# Mutating an antibody Fv against a nucleotidyltransferase domain

The starting design is an antibody Fv that sits against helices and strands of a nucleotidyltransferase domain-containing protein from Pseudomonadota.

Target sequence: MLTEPLRELLSHFHSIKSAFVYGSVAKGTDTERSDIDLMVVGDNLNLSELYSAAQNAEMRLGRKVSPTFLSPEEWQRKASQKGSFVRKVSTLPKIFLIGSEKDLQAWASKN

Starting design: VH: QITLKESGPTLVKPTQTLTLTCTFSGFSLSDSEVFISWIRQPPGKALEWLASILSKDVKFYNPSLKSRLTVTKDTSKNQVVLTMTNMDPVDTATYYCARFTSFYIDYWGQGTLVTVSS VL: DIQMTQSPSSLSTSVGDRVTITCRASQDFYDKLAWYQQKPGKAPKLLIYDVDILQSGVASRFSGSGSGTDFTFTISSLQPEDVATYFCQQGYRLPFTFGQGTKLEIK

Backbone model:
């Protein structure tokens, strides 16, 4: 339910290869005041339009949306770095809006 | 070559409204995935992010100053304008216009010192 | 807000010495950390982003490391032109916040 406005808004972006919610919302430990942590992976992302979509989602949800944007190459590189943000997030629960865990694993293994 | 330059008054009296213009070249907000930000540095103190604006009229403000700040743009002139109301001597600082690439600043303007004094 | 605390606040050392500056975040920050150099009377210049990636055109004597809340900036062999103030910055959450700076001088 929380994720449907985000899924709807993000569905218009063909450049997105994977998008998922992580953090307290994905763990089921969030409150009504918790940020919605959003990861967006894609090539040539239009950041202006994506930030606009995130702000629209914030207005509809009444919750702050905190997006992080990476390319698949950046995901691959950081997934192999011990202690990196990507590596920490890769082992945590996720609610996928676009794509699946399989996409993330495929990029990480192309080293 | 990417450049940013701040212009506006260097002396403002308490309670007045400050208006600063950032003129940039070498890129366009309408054609790039970057955003323009205002950052200030009081003498001897840390840098403080004030506001950012993107091509789709998306704006972010520092929550501690949000009631006093307005950022607007004119993409045809490659300009971004900051307005800060009710200036006080503690607002004396060098004000920078800067280009953010998502999460870090790759280009800074030279800065303009604004003194707030009677 | 994420507070960034640098150490030391100032440092005086000799040409050729190794310089180490630390930056501590008030909470886990997720590797969106940058380091800037600001020479007197000039705007800051980006040296390092994403903790440890050198910006194009930056000398290899500069490096960054760290994770979580503790980050380190290093100059392997101090040069005369490195006299400046150095700042860390987190880019993960709004408001973006900066360390208070470390003033580096040569003895």
């Amino acid at each position: 339910m929380l994720t449907e406005p985000l899924r709807e808004l993000l569905s218009h972006f063909h450049s997105i290869k994977s998008a998922f919610v992580y953090g307290s919302v994905a763990k089921g430990t969030d409150t009504e005041r918790s940020d919605i942590d959003l990861m967006v992976v894609g090539d040539n992302l239009n950041l202006s339009e994506l930030y606009s979509a995130a702000q629209n989602a914030e207005m509809r949800l009444g919750r702050k949306v905190s997006p992080t944007f990476l390319s698949p190459e950046e995901w691959q590189r950081k997934a192999s770095q011990k202690g990196s943000f990507v590596r920490k997030v890769s082992t945590l629960p996720k609610i996928f809006l676009i794509g699946s865990e399989k996409d993330l694993q495929a990029w990480a293994s192309k080293n | 070559q990417i450049t940013l330059k701040e212009s506006g008054p260097t002396l403002v009296k308490p309670t007045q409204t400050l208006t600063l213009t950032c003129t940039f070249s070498g890129f366009s907000l309408s054609d790039s995935e970057v955003f323009i930000s205002w950052i200030r540095q009081p003498p001897g103190k840390a840098l403080e992010w004030l506001a950012s604006i993107l091509s789709k009229d998306v704006k972010f403000y520092n929550p501690s100053l949000k009631s006093r700040l307005t950022v607007t743009k004119d993409t045809s002139k490659n300009q971004v304008v900051l307005t800060m109301t009710n200036m006080d001597p503690v607002d004396t600082a060098t004000y920078y216009c800067a280009r953010f690439t998502s999460f870090y600043i790759d280009y800074w303007g030279q800065g303009t010192l604004v003194t707030v004094s009677s | 807000d994420i507070q960034m605390t640098q150490s030391p606040s100032s440092l005086s050392t000799s040409v050729g010495d190794r310089v180490t500056i630390t930056c501590r975040a008030s909470q886990d920050f997720y590797d969106k950390l940058a380091w800037y150099q600001q020479k007197p009377g000039k705007a800051p210049k980006l040296l390092i982003y994403d903790v440890d990636i050198l910006q194009s055109g930056v000398a290899s004597r500069f490096s960054g490391s760290g994770s979580g809340t503790d980050f380190t900036f290093t100059i392997s062999s101090l040069q005369p032109e490195d006299v400046a103030t150095y700042f860390c910055q987190q880019g993960y959450r709004l408001p973006f916040t900066f360390g208070q700076g470390t003033k580096l001088e040569i003895k």

Heavy- and light-chain residues carry the prefixes H: and L:, and residues without a prefix belong to the target. Numbering runs sequentially along each chain. Structures and outcomes alike are computed rather than measured, with each change in binding reflecting how a structure prediction model rates the variant's interface.

CDR-H2 lies along a target helix. H:Leu54 and H:Ser55 meet Ser48, H:Lys56 pairs with Glu49, H:Val58 rests on Ser52, and H:Phe60 covers Tyr51 and Gln55. From CDR-H3, H:Phe103 reaches Phe69. In the light chain, L:Tyr30 leans on Phe85, while salt bridges join L:Asp28 to Lys88, L:Asp50 to Lys78 and L:Arg93 to Asp37.

Each variant is compared with its parent, the best design so far.

## Proline in place of H:Ser102

This CDR-H3 serine has no consistent contact with the target. With proline, the variant ranks higher and becomes the parent.

The new ring lies against Leu47. Elsewhere, H:Phe35 now meets Tyr51, L:Arg93 meets Ser66, and L:Leu94 makes a backbone hydrogen bond to Lys64. Proline offers nonpolar surface and restricts the backbone, so it may both cover the leucine and steady the loop.

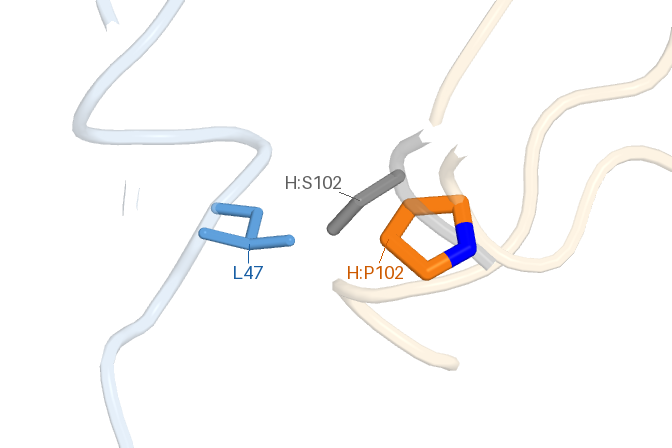
Proline in place of H:Ser102 beside Leu47, with the old side chain gray, the new one orange and the target blue. Each close-up shows one of several predicted models, with close polar atoms joined by dashes; the description keeps to bonds found in a majority of the models.

## Asparagine in place of L:Asp31

In the parent, this CDR-L1 aspartate hydrogen-bonds to the backbone of Phe85. Asparagine keeps its size but removes its charge. Predicted binding is sharply reduced, and the parent stays.

The variant cannot be placed reliably, so its contacts are unknown. The charge plausibly matters: a carboxylate accepts hydrogen bonds more strongly than an amide, and the positive Lys78 is nearby.

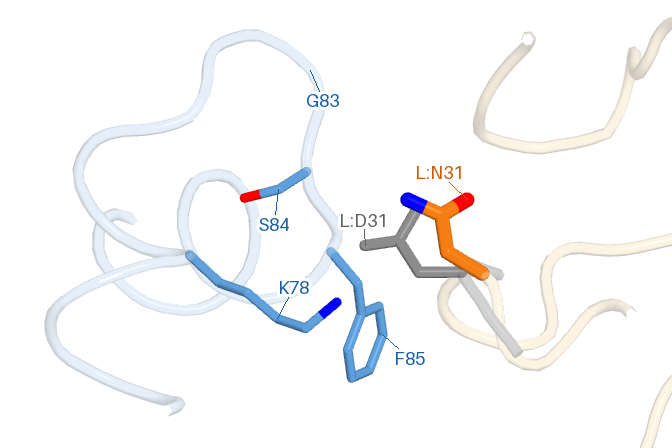
Asparagine in place of L:Asp31, laid onto the parent's pose, with Lys78, Gly83, Ser84 and Phe85.

## Tyrosine in place of H:Lys56

This CDR-H2 lysine now only grazes Glu49. The tyrosine variant ranks far lower and is dropped.

No dependable complex emerges, and so faint a contact does little to explain the loss. Charges attract at a distance, however, so lysine may complement the glutamate without pairing tightly.

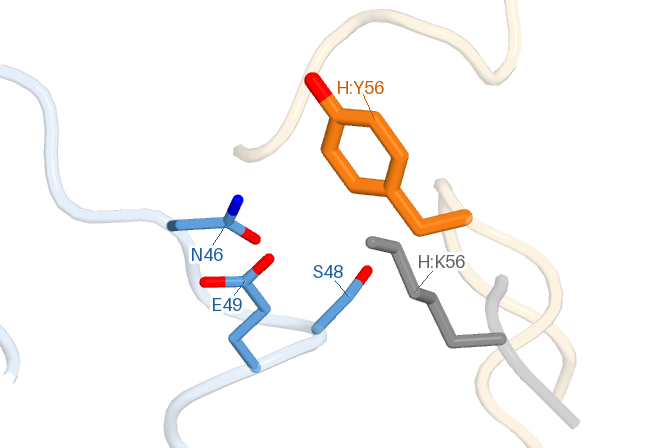
Tyrosine in place of H:Lys56, near Asn46, Ser48 and Glu49.

## Tyrosine in place of L:Arg93

From CDR-L3, the arginine forms a salt bridge with Asp37 and rests against Ser66. Replacing it greatly reduces predicted binding, so arginine remains.

The variant's position on the target is uncertain. Tyrosine can pack and hydrogen-bond, but it cannot balance the aspartate's charge, which is the likely shortfall.

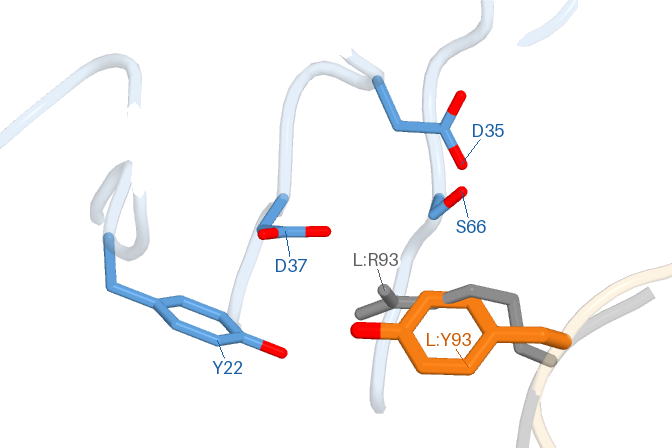
Tyrosine in place of L:Arg93, laid onto the parent's pose, with Tyr22, Asp35, Asp37 and Ser66.

## Tyrosine in place of H:Val58

The valine sits against Ser52, on the helix beneath CDR-H2. This variant ranks far below the parent and is set aside.

There is no trustworthy pose to inspect. A small target side chain such as serine lets the binder approach closely, perhaps leaving too little room for an aromatic ring.

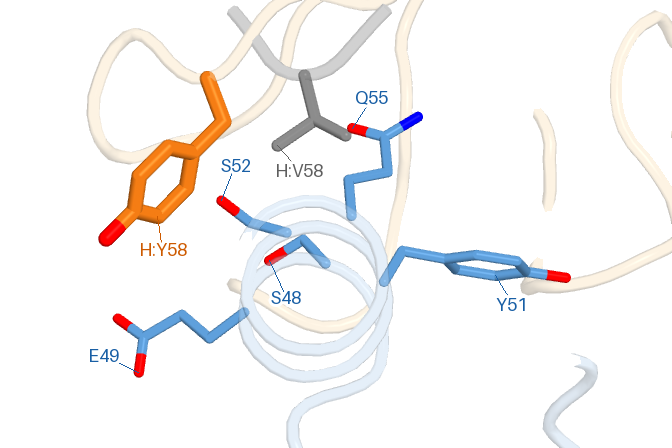
Tyrosine in place of H:Val58, facing Ser48, Glu49, Tyr51, Ser52 and Gln55.

## Alanine in place of L:Leu94

This CDR-L3 leucine contacts Lys64 through a backbone hydrogen bond. With alanine, predicted binding is much reduced, and leucine is kept.

The complex is poorly defined. Alanine has the same backbone groups, so the parent's contact does not explain the result. The leucine side chain may help hold the loop in shape.

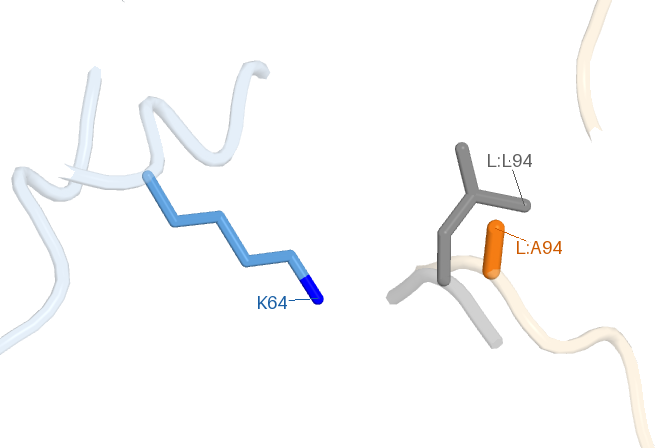
Alanine in place of L:Leu94, beside Lys64.

## Threonine in place of L:Asp31

The aspartate that bonds to the Phe85 backbone here gives way to a branched side chain with a hydroxyl. The variant ranks much lower, leaving the parent as it is.

As with asparagine, no reliable placement is found. Both replacements are polar but neutral, which strengthens the inference that this position needs a negative charge.

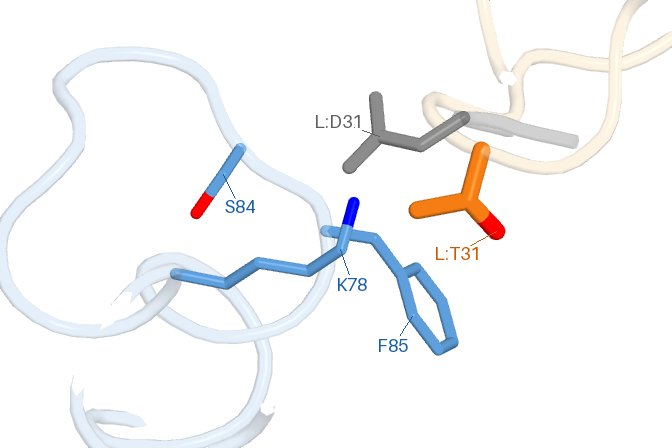
Threonine in place of L:Asp31, laid onto the parent's pose, with Lys78, Ser84 and Phe85.

## Glycine in place of L:Asp50

This CDR-L2 aspartate makes a salt bridge with Lys78. Removing the side chain reduces predicted binding steeply, and the mutation is discarded.

The prediction settles on no clear arrangement. Glycine both removes the lysine's partner and loosens the backbone, and either effect could be responsible.

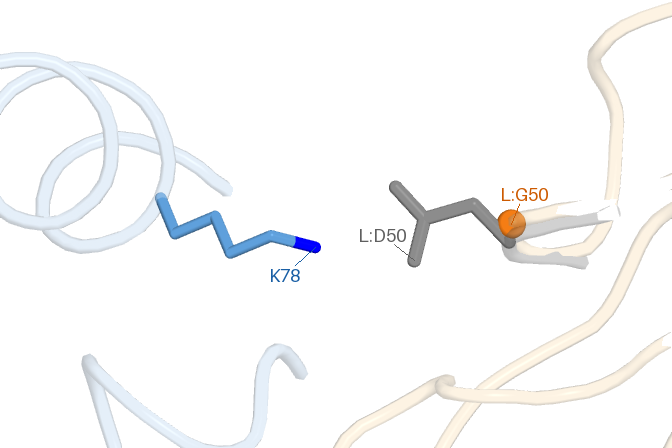
Glycine in place of L:Asp50, laid onto the parent's pose, with Lys78.

## Tryptophan in place of H:Phe60

The phenylalanine lies across Tyr51 and Gln55, and tryptophan enlarges that aromatic surface. The variant ranks far lower and is not carried forward.

Its binding geometry is unresolved. The site may fit a single ring closely, with little room for the broader indole. A mutation can conserve chemical class while changing shape considerably.

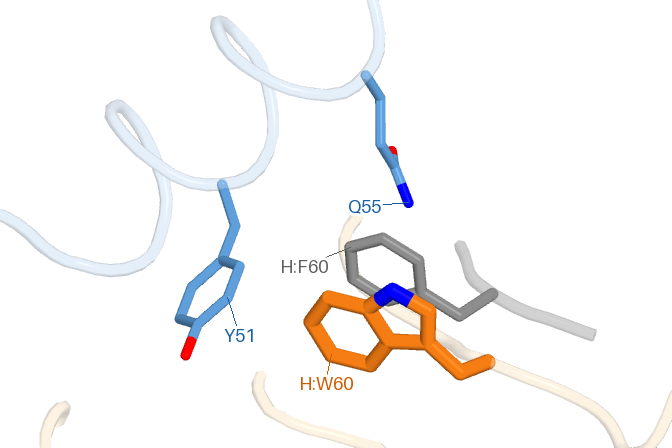
Tryptophan in place of H:Phe60, beside Tyr51 and Gln55.

## Isoleucine in place of L:Phe29

This CDR-L1 phenylalanine makes only glancing contact with Phe85. Predicted binding is greatly reduced with isoleucine, so the parent stands.

The model offers no convincing complex, and the marginal contact hardly accounts for the drop. The ring may instead support CDR-L1, positioning the neighboring residues that engage the target.

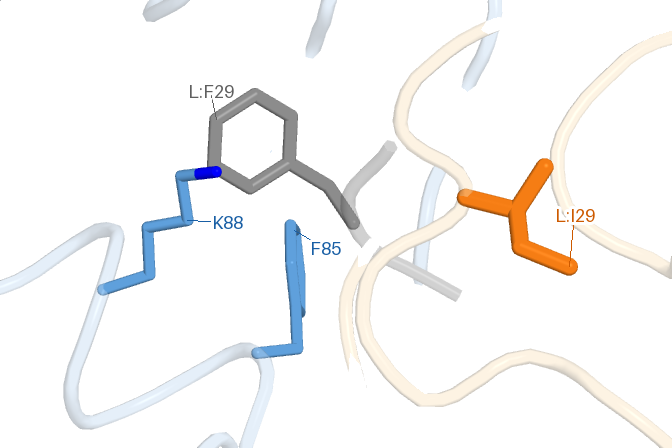
Isoleucine in place of L:Phe29, near Phe85 and Lys88.

## Asparagine in place of H:Ser32

In CDR-H1, this serine touches Asn46, and its backbone hydrogen-bonds to the backbone of Ser48. Predicted binding is essentially unchanged, and the parent keeps serine.

Asparagine makes the same contacts. A bond between backbones requires no particular side chain, which probably lets either small polar residue serve.

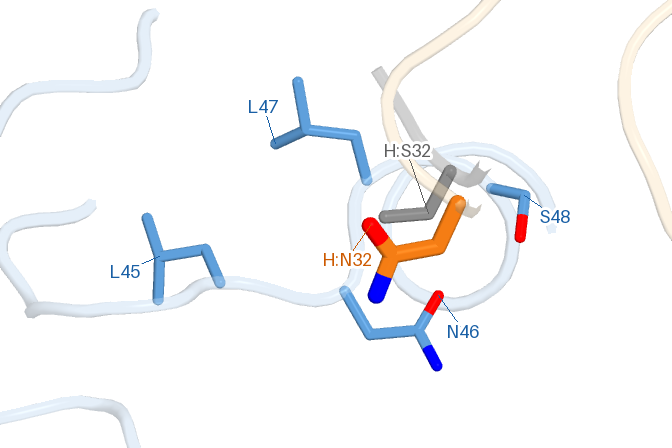
Asparagine in place of H:Ser32, alongside Leu45, Asn46, Leu47 and Ser48.

## Glutamine in place of H:Glu33

This CDR-H1 glutamate rests on Leu47, and glutamine is its neutral counterpart. The mutation improves predicted binding and joins H:Pro102 in the parent.

Glutamine keeps the Leu47 contact and adds a hydrogen bond to the backbone of Leu45. Its amide can donate to a backbone carbonyl, which a carboxylate cannot. Removing a charge beside a hydrophobic residue may also lower the cost of shedding water.

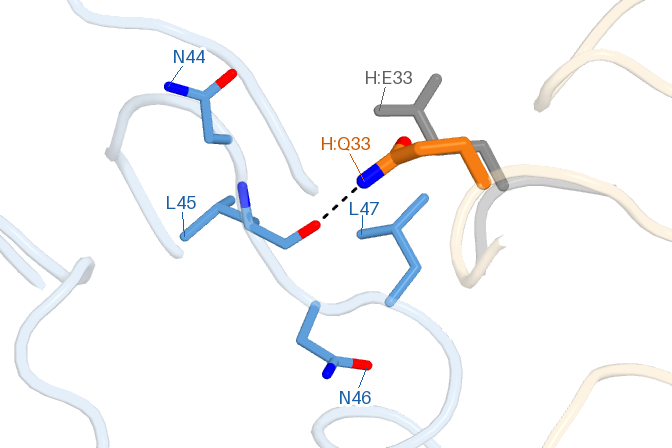
Glutamine in place of H:Glu33, with Asn44, Leu45, Asn46 and Leu47.

## Valine in place of L:Phe29

In the new parent, the phenylalanine still just brushes Phe85. Valine ranks far lower, and phenylalanine is retained.

Again the pose is too uncertain to interpret. Isoleucine and valine are both hydrophobic, smaller than phenylalanine and branched near the backbone. Their shared outcome suggests that the loop depends on the ring's size or shape.

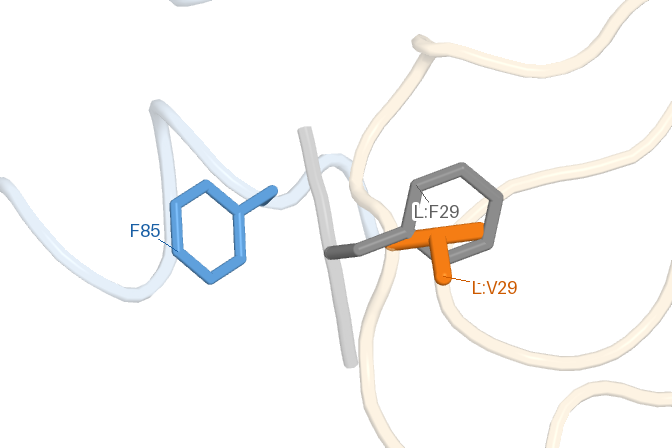
Valine in place of L:Phe29, laid onto the parent's pose, with Phe85.

## Alanine in place of H:Phe103

This CDR-H3 ring contacts Leu47 and Phe69. Trimming it to a methyl group reduces predicted binding, so the parent stays.

Alanine has no lasting contact with the target. In the light chain, L:Tyr92 leaves Phe85, and L:Asp31 trades the salt bridge it makes with Lys78 in this parent for a hydrogen bond to the Phe85 backbone. Lost hydrophobic packing is the simplest explanation, though these shifts may contribute.

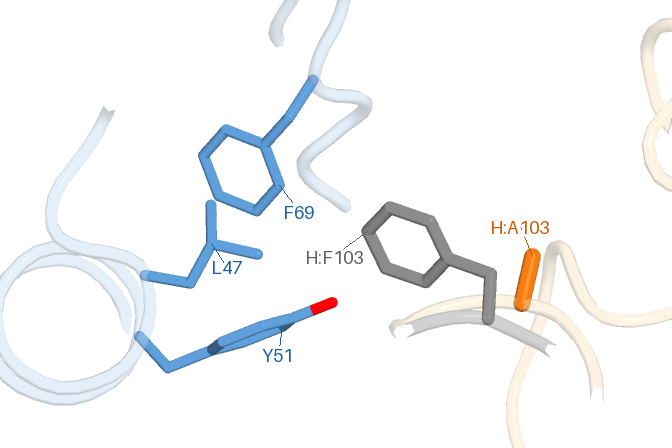
Alanine in place of H:Phe103, with Leu47, Tyr51 and Phe69.

## Glutamate in place of L:Asp31

The aspartate currently lies against Lys78 and forms a salt bridge with it. Glutamate lengthens the side chain by one carbon. This variant ranks higher and becomes the parent.

Glutamate holds the salt bridge while also touching Ser84 and Phe85 and hydrogen-bonding to the Phe85 backbone, although L:Tyr92 loses its Phe85 contact. The extra reach apparently lets one acidic side chain serve both partners. Together with the asparagine and threonine variants, this suggests that charge is needed here and that length refines the fit.

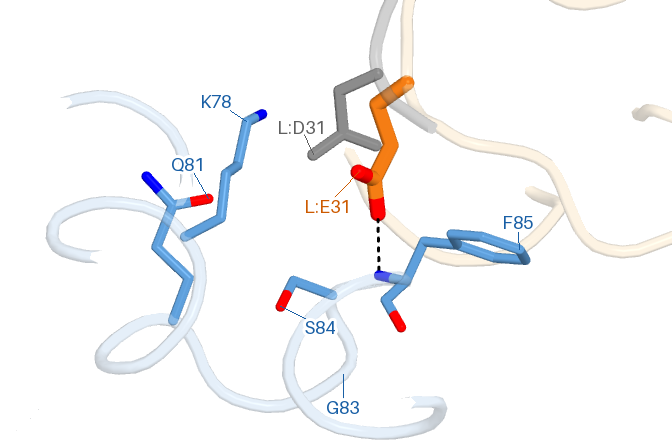
Glutamate in place of L:Asp31, among Lys78, Gln81, Gly83, Ser84 and Phe85.

## Phenylalanine in place of L:Tyr30

The tyrosine nestles among Thr68, Leu70, Phe85 and Val86 and hydrogen-bonds to Glu74. Without its hydroxyl, the variant ranks about level with the parent, which keeps tyrosine.

Phenylalanine preserves the packing but loses the hydrogen bond. Nearby, L:Asp50 gains salt bridges with Arg77 and Lys78, L:Glu31 loses its bridge to Lys78, and L:Lys32 bonds to the Phe69 backbone. The ring probably does most of the work, although the rearranged polar contacts may compensate for the hydroxyl.

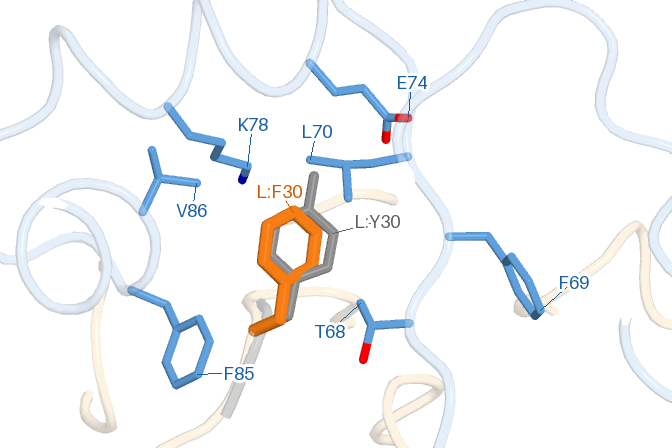
Phenylalanine in place of L:Tyr30, with Thr68, Leu70, Glu74, Phe85 and Val86 among the surrounding residues.

## Proline in place of H:Phe60

The parent's phenylalanine still covers Tyr51 and Gln55. With proline, predicted binding is sharply reduced, and the mutation is dropped.

Proline makes no persistent target contact. H:Lys59 loses its backbone hydrogen bond to Gln55, H:Phe35 leaves Tyr51, and L:Tyr30 loses its bond to Glu74. New contacts from H:Leu54 to Tyr51 and L:Tyr92 to Thr68 evidently do not compensate. Proline may distort the backbone, but since tryptophan also ranks far lower, phenylalanine's particular fit seems important.

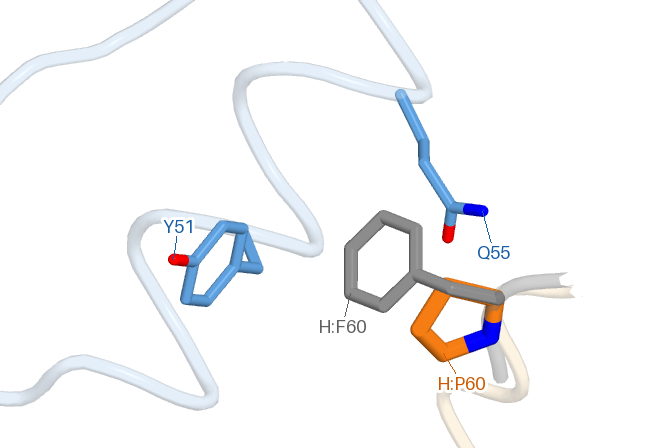
Proline in place of H:Phe60, beside Tyr51 and Gln55.

## The resulting design

The best design overall carries proline in place of H:Ser102, glutamine in place of H:Glu33 and glutamate in place of L:Asp31. It ranks far higher than the starting design, and its interface is predicted with confidence.

Final design: VH: QITLKESGPTLVKPTQTLTLTCTFSGFSLSDSQVFISWIRQPPGKALEWLASILSKDVKFYNPSLKSRLTVTKDTSKNQVVLTMTNMDPVDTATYYCARFTPFYIDYWGQGTLVTVSS VL: DIQMTQSPSSLSTSVGDRVTITCRASQDFYEKLAWYQQKPGKAPKLLIYDVDILQSGVASRFSGSGSGTDFTFTISSLQPEDVATYFCQQGYRLPFTFGQGTKLEIK

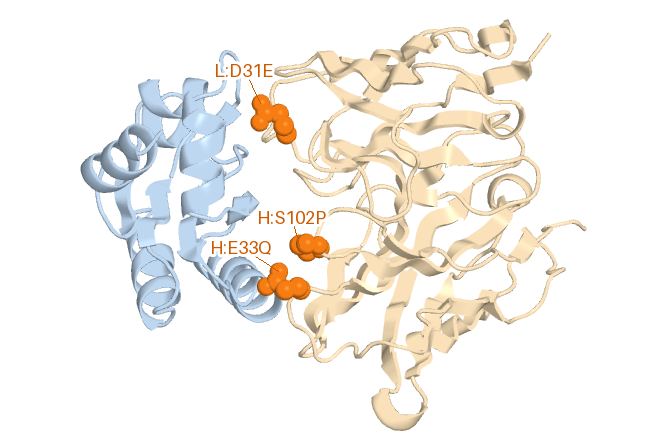
The whole final complex, with the target pale blue, the binder pale orange and the side chains that differ from the start as orange spheres.

## What this target wants from a binder

Around Leu47, the predictions favor uncharged cover: nonpolar rings at H:Pro102 and H:Phe103, and an amide at H:Gln33 that reaches the Leu45 backbone. Along the adjoining helix, they favor compact H:Val58 over Ser52 and the single aromatic ring of H:Phe60 over Tyr51 and Gln55.

Around Phe85, they favor an aromatic ring at L:30, whether tyrosine or phenylalanine, and an acid at L:31 long enough to span Lys78 and the Phe85 backbone. Positive L:Arg93 complements Asp37, while H:32 tolerates either serine or asparagine.

The predictions argue against neutral residues at L:31, larger rings at H:58 or H:60, and loss of the aromatic ring at H:60 or H:103. They also favor keeping L:Phe29, L:Asp50, L:Leu94 and H:Lys56. None makes a clear favorable contact in the final complex, yet every replacement tried at those positions greatly reduces predicted binding, so sparse contacts alone do not mark a residue as free to change.